Side-chain replacements in a minibinder against a lipocalin-like protein

The target is a lipocalin-like domain-containing protein from Bacteroidota.

Target sequence: MALLVLSLVACESDDPSENPVAIRDKYLGQWNVTENTGINHPQFYQVNIVAGDADDEIVIEGLYNEVNSKVVALVSGTQLSIPNQNSAGISYVGSGTANADYSQIALSFTANDGSGPDQIEAVLVP

Starting binder sequence: SFIKEIVKKLIDIVRYINRPLFDIQEFLIIEKNELKKEGDGPGSKEKQKIIQFQIKFLQRIITPLKRLLRFLLKIEKQLQ

Computed backbone of the complex, before any changes:
């Protein structure tokens, strides 16, 4: 009886480091984005998050409401990192944090199309 | 200067055009999301695909206008 109780109490929240694909896959799918700051706020649009080439990578398609953007983010649990990169003539750099059940992401990034930095605070919700 | 005033008017025009496009995009997305909540009945899937096409078409109009606005704002700042 104690073994069954221990297995039920052994929370699944402590295994994400052993399976990076399973954690990364929690981000995949379509997300509704609200940009709360930036030159064009408020904006509401959708992105599609797909798996990147590496096990800890996602690709955010359509970020900044740019139809051709494909922005790579690195996943570490609920933390996202957007390394400095270019997509469709725009540079991106930033970070994000998902909530515990991966139903909301707070994303903070800078987009620059050569006209200067545009700092974006956005919330993503499925 | 005369050029600075022209740039300011262009910024106003682009903002005036952009706002309703953003509002239409939001409306189409909300409509699509409501159809998803109603389930995957035969007519619902086809209608969702039509709305998705409309959203993508709208994004192709919005993208260059956003970039134009950012460019005009850069020029206005340089003209100080």
């Amino acid at each position: 009886m104690a073994l069954l109780v221990l297995s039920l109490v052994a929370c699944e929240s402590d295994d994400p480091s052993e399976n990076p694909v399973a954690i990364r896959d929690k981000y995949l799918g379509q997300w509704n984005v609200t940009e709360n700051t930036g030159i064009n706020h408020p904006q509401f649009y959708q992105v599609n998050i797909v798996a990147g080439d590496a096990d800890d990578e996602i690709v955010i398609e359509g970020l900044y409401n740019e139809v051709n953007s494909k922005v790579v983010a690195l996943v570490s649990g609920t933390q996202l990192s957007i390394p400095n990169q270019n997509s469709a003539g725009i540079s991106y750099v930033g970070s994000g944090t998902a909530n515990a059940d991966y139903s909301q992401i707070a994303l903070s990034f800078t987009a620059n199309d050569g006209s200067g930095p545009d700092q974006i605070e956005a919330v993503l919700v499925p | 200067s005369f050029i600075k005033e022209i740039v300011k008017k262009l910024i106003d025009i682009v903002r005036y055009i952009n706002r309703p496009l953003f509002d239409i995009q939001e409306f189409l997305i909300i409509e699509k999301n409501e159809l998803k909540k109603e389930g995957d009945g035969p007519g619902s899937k086809e209608k969702q695909k039509i709305i998705q096409f409309q959203i993508k078409f709208l994004q192709r109009i919005i993208t260059p206008l956003k970039r134009l606005l950012r460019f005009l704002l850069k020029i206005e700042k340089q003209l100080q």

All structures and binding outcomes here are predictions, with no experimental measurement behind them.

1. The design with F71E and L73P is predicted to bind worse than the starting binder, which remains the incumbent, the best design so far. In the binder's second helix, Glu71 settles against target Ser115, but Pro73 loses the packing of Leu73 on target Ile39. Proline disrupts helices and is the likelier cause, although the replacements are not separated.

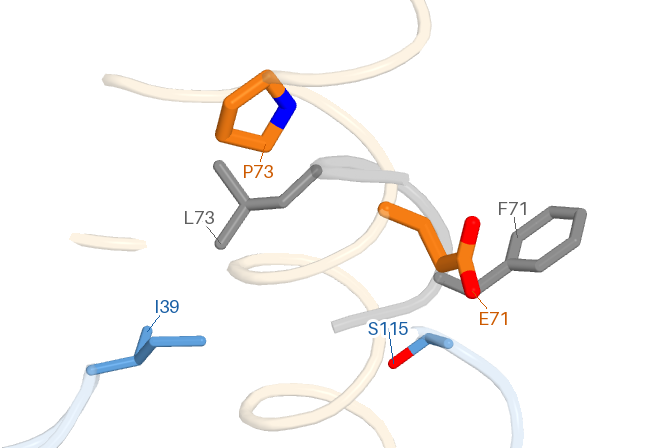
F71E and L73P beside target Ile39 and Ser115, with old side chains gray, new ones orange and target residues blue. Dashes in these pictures mark polar contacts in a single prediction; some don't hold up in repeat predictions, and the text doesn't count them.

2. With I29R, the binder likely ranks far below the incumbent. Ile29, in the first helix, packs on the target's strand residues Phe44, Tyr45 and Gln46. With arginine there is no reliable binding geometry, suggesting that a long, charged side chain fits this largely aromatic patch poorly.

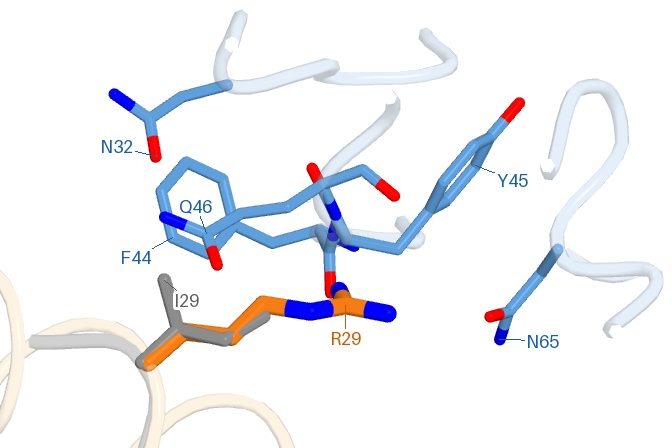
I29R overlaid on the incumbent's pose, near target Phe44, Tyr45 and Gln46.

3. Together, Q25F and R67K are predicted to be highly detrimental to binding. In the incumbent, Gln25 hydrogen-bonds to target Asn65, while Arg67 forms a salt bridge with target Glu66 and a hydrogen bond to the backbone of target Ala88. The new design cannot be placed with confidence. Phenylalanine lacks the amide, and lysine keeps the charge without arginine's forked hydrogen-bonding group, so either could be responsible.

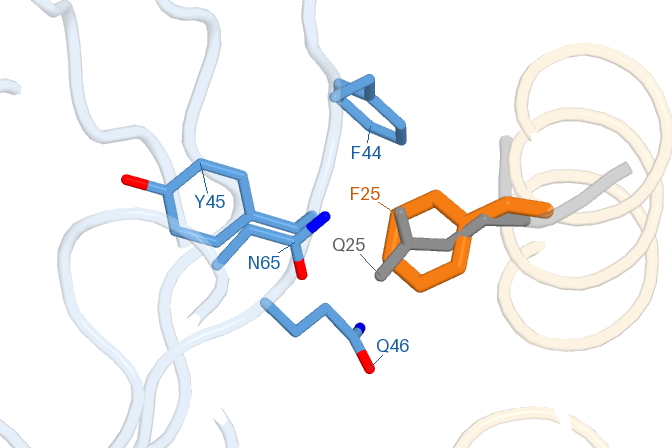
Q25F overlaid on the incumbent's pose, near target Phe44, Tyr45 and Asn65.

4. The pair I30R and L73F keeps predicted affinity at about the incumbent's level and is not retained. Arg30 rests on target Phe44, which Ile30 only grazes, and Phe73 takes over leucine's contact with target Ile39. Both sites appear to have room for larger side chains.

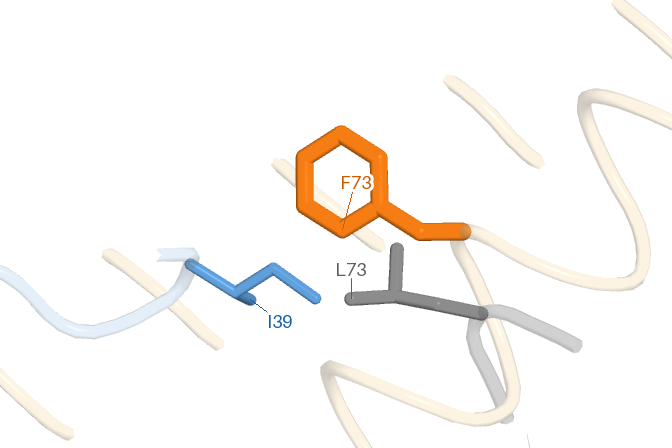
L73F beside target Ile39.

5. Consider R67L. Relative to the incumbent, computed affinity is lowered. Leucine gives up the links to target Glu66 and Ala88 and merely brushes target Asp113. These loops appear to need a positive, hydrogen-bonding partner.

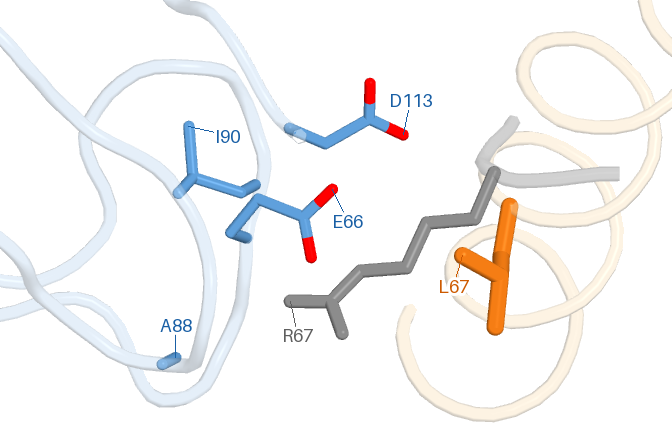
R67L among target Glu66, Ala88, Ile90 and Asp113.

6. In the model, Q25N probably lowers affinity sharply. Asparagine keeps the amide but is one methylene shorter, and it bonds to the backbone of target Phe44 instead of to target Asn65. Reach seems to matter here as much as the functional group.

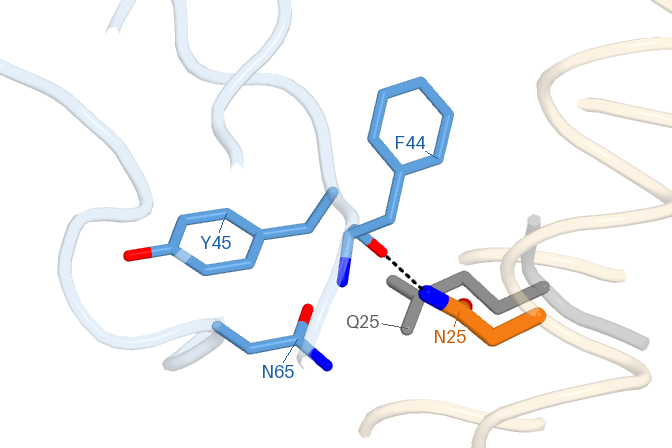
Q25N near target Phe44, Tyr45 and Asn65.

7. The design carrying I29V, K32A, K66L and F71A is predicted to bind far worse. Val29 leaves the target's Phe44–Gln46 stretch for target Asn32, and Ala32 cannot make lysine's hydrogen bonds to target Gln30 and Gln46. Leu66 still packs on target Asn40 but loses the bond to the backbone of target Tyr64, while Ala71 gives up only a marginal contact. The losses are spread too widely to blame one replacement.

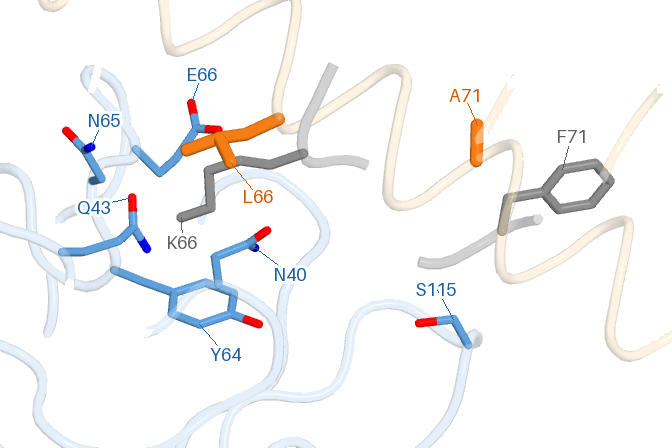
K66L and F71A, with target Asn40, Tyr64, Asn65 and Ser115.

8. With I30L, K32M, R67E and R70E, the binder likely falls far below the incumbent. No dependable pose emerges. The incumbent's Arg67 pairs with target Glu66, and its Arg70 with target Asp113 and Asp118, so the glutamates would bring like charges together. Repulsion is a plausible cause, though Met32 also removes a hydrogen-bond donor and the effect of Leu30 is unresolved.

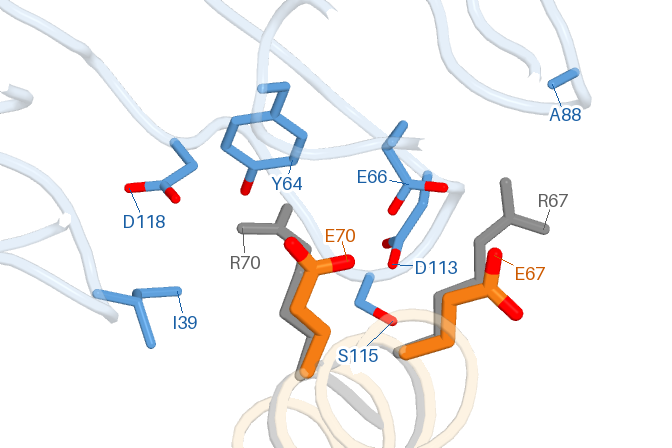
R67E and R70E overlaid on the incumbent's pose, near target Glu66, Asp113 and Asp118.

9. Applied together, R60Q and K66N are predicted to benefit binding, and this design becomes the incumbent. Gln60 packs on target Val67, where Arg60 has no lasting contact. Asn66 stays against target Asn40 and trades lysine's bond to the target Tyr64 backbone for one to target Gln43. Shorter, neutral amides may fit these sites better, although neither is tested alone and some first-helix contacts are lost.

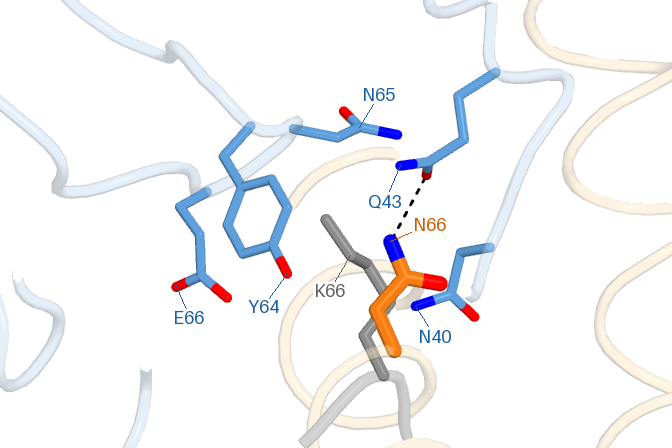
K66N among target Asn40, Gln43 and Tyr64.

10. Against this new baseline, Q25L with E26D greatly lowers predicted affinity. The model finds no convincing placement. Leucine cannot supply the hydrogen bond from Gln25 to target Asn65, and aspartate shortens the side chain lying on target Phe44. The result agrees with a need for glutamine at position 25 without isolating it.

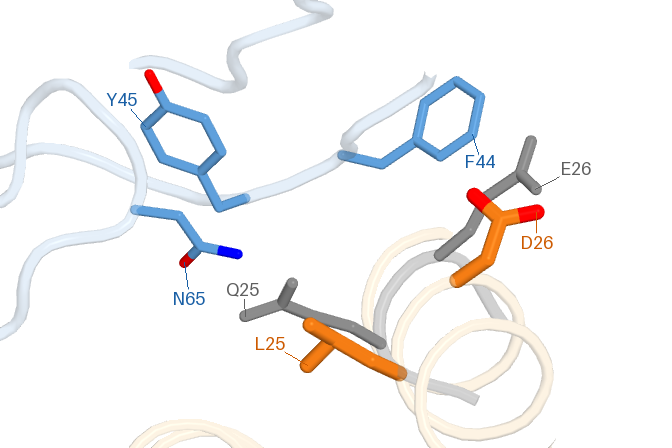
Q25L and E26D overlaid on the incumbent's pose, near target Phe44, Tyr45 and Asn65.

11. Consider E26K. Predicted affinity is raised, and this design becomes the incumbent. Lysine packs on target Phe44 just as glutamate does. Elsewhere, binder Ile29 regains Phe44, and binder Asn33 and Asn66 gain hydrogen bonds to target Asn32 and Asn40, respectively. Positive charge may suit this acidic target, but no new salt bridge appears to explain the gain.

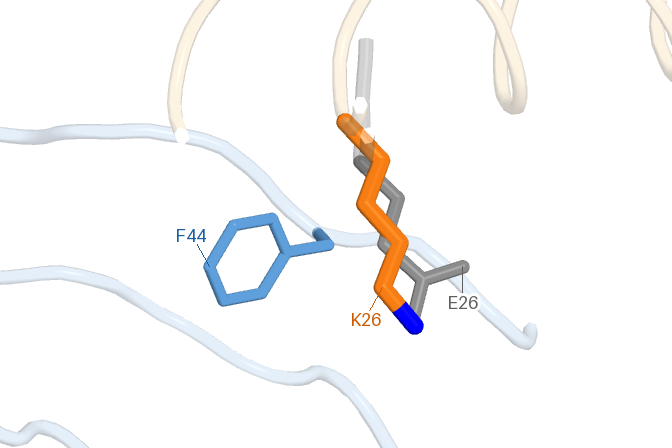
E26K beside target Phe44.

12. According to the model, I29F probably reduces affinity by a wide margin. The ring touches the same target residues as isoleucine, Phe44, Tyr45 and Gln46, yet binder Gln25, Asn33 and Asn66 lose hydrogen bonds to target Asn65, Asn32 and Asn40, respectively. The extra bulk may shift the binder enough to separate these polar partners.

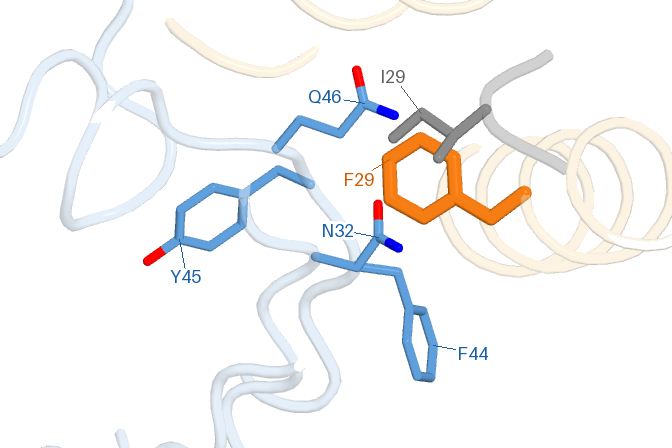
I29F against target Phe44, Tyr45 and Gln46.

13. The design combining V7T, Q59V, L69M and K74H is predicted to bind better and becomes the incumbent. Val59 keeps glutamine's packing on target Val67, a natural nonpolar partner, while giving up a hydrogen bond to target Asn65. Met69 packs on target Asn40, which Leu69 scarcely reaches. His74 stays against target Ser115 and bonds to its backbone, whereas lysine bonds to that of target Gly114. Position 7 has no steady target contact before or after. Better packing may explain the gain, but the credit cannot be divided.

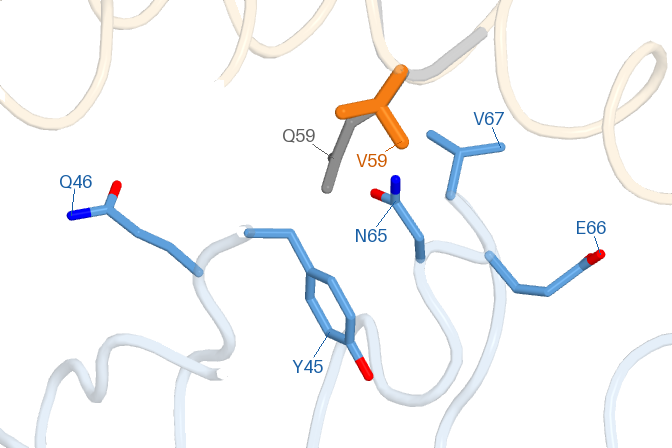
Q59V near target Asn65, Glu66 and Val67.

14. With F22L, K26E, Q60E and M69L, the binder likely ranks alongside the incumbent, which is kept. Leu22, Glu26 and Leu69 preserve packing on target Gln43, Phe44 and Asn40, respectively, while Glu60 largely withdraws from target Val67. Binder Arg19 gains contact with target Pro42. Undoing E26K and L69M carries no net cost here, so either their value depends on context or other changes compensate.

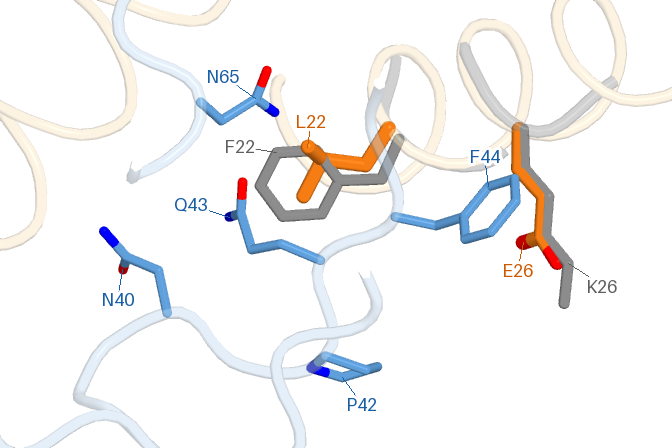
F22L and K26E, with target Pro42, Gln43 and Phe44.

15. In combination, Q25S and Q60W are predicted to harm binding severely. The binder's position on the target becomes uncertain. Serine is probably too short to reproduce the contacts of Gln25 with target Tyr45 and Asn65, and tryptophan may crowd target Val67, where Gln60 fits.

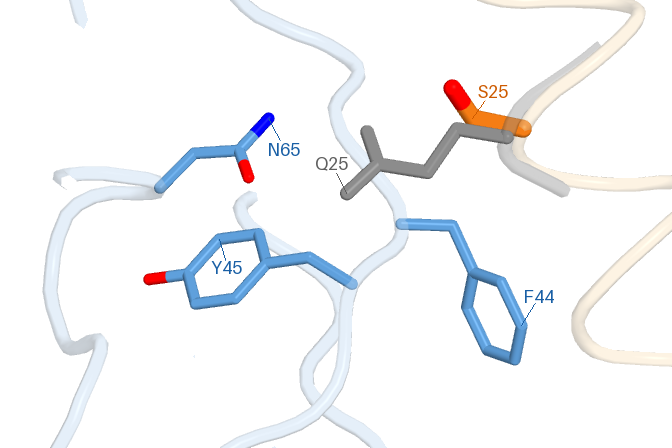
Q25S overlaid on the incumbent's pose, near target Phe44, Tyr45 and Asn65.

16. The pair K9I and L73V leaves predicted affinity near the incumbent's and is not adopted. Neither residue at position 9 engages the target. Val73 packs on target Ile39, which Leu73 only skims in the incumbent, while binder Arg67 loses its packing on target Ile90. Position 73 again seems tolerant of nonpolar side chains other than proline.

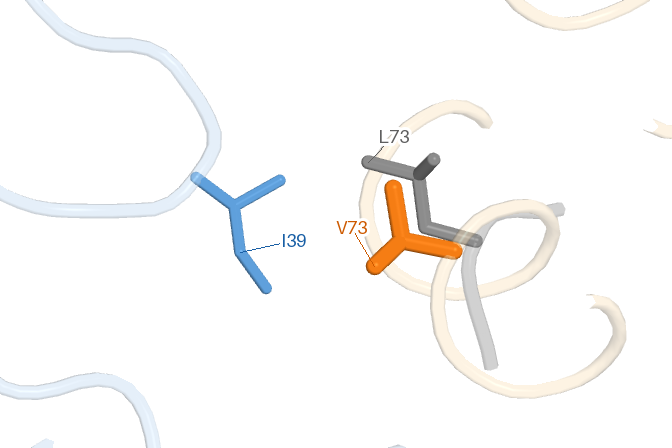
L73V beside target Ile39.

The best design overall is design 13, which is predicted to bind far better than the starting binder and has a confidently modelled interface. It carries V7T, E26K, Q59V, R60Q, K66N, L69M and K74H.

Final binder sequence: SFIKEITKKLIDIVRYINRPLFDIQKFLIIEKNELKKEGDGPGSKEKQKIIQFQIKFLVQIITPLNRLMRFLLHIEKQLQ

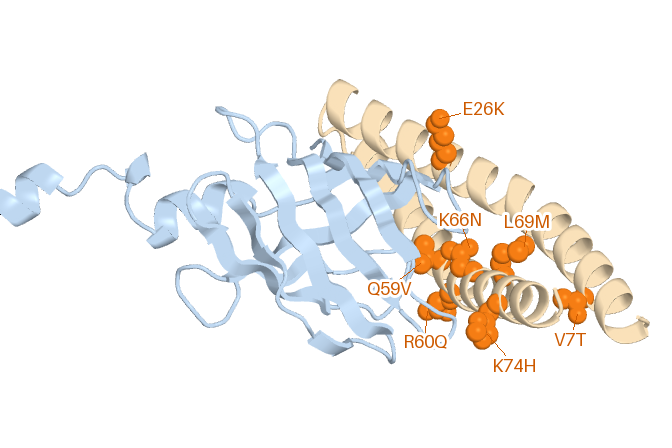
The final complex, with the target pale blue, the binder pale orange and side chains that differ from the start as orange spheres.

On the binder's first helix, the predictions favor glutamine at 25 to reach target Asn65 and isoleucine at 29 to fit the target's Phe44–Gln46 strand. Polar Lys32 and Asn33 bond to target Gln30, Asn32 and Gln46 nearby. Lysine at 26 is favored over glutamate, though perhaps not in every context.

On the second helix, they favor arginines at 67 and 70 facing target Glu66 and Asp113, with the more direct evidence for 67. The best design also places Val59 and Gln60 on target Val67, Thr63 along the same loop, Asn66 and Met69 on target Asn40, and His74 on target Ser115, although none of these is tested alone. Positions 22, 30 and 73 appear more permissive. The predictions argue against shortening Gln25 or removing its amide, placing bulky or charged residues at 29, removing or reversing the arginines' charge, and putting proline in the helix at 73.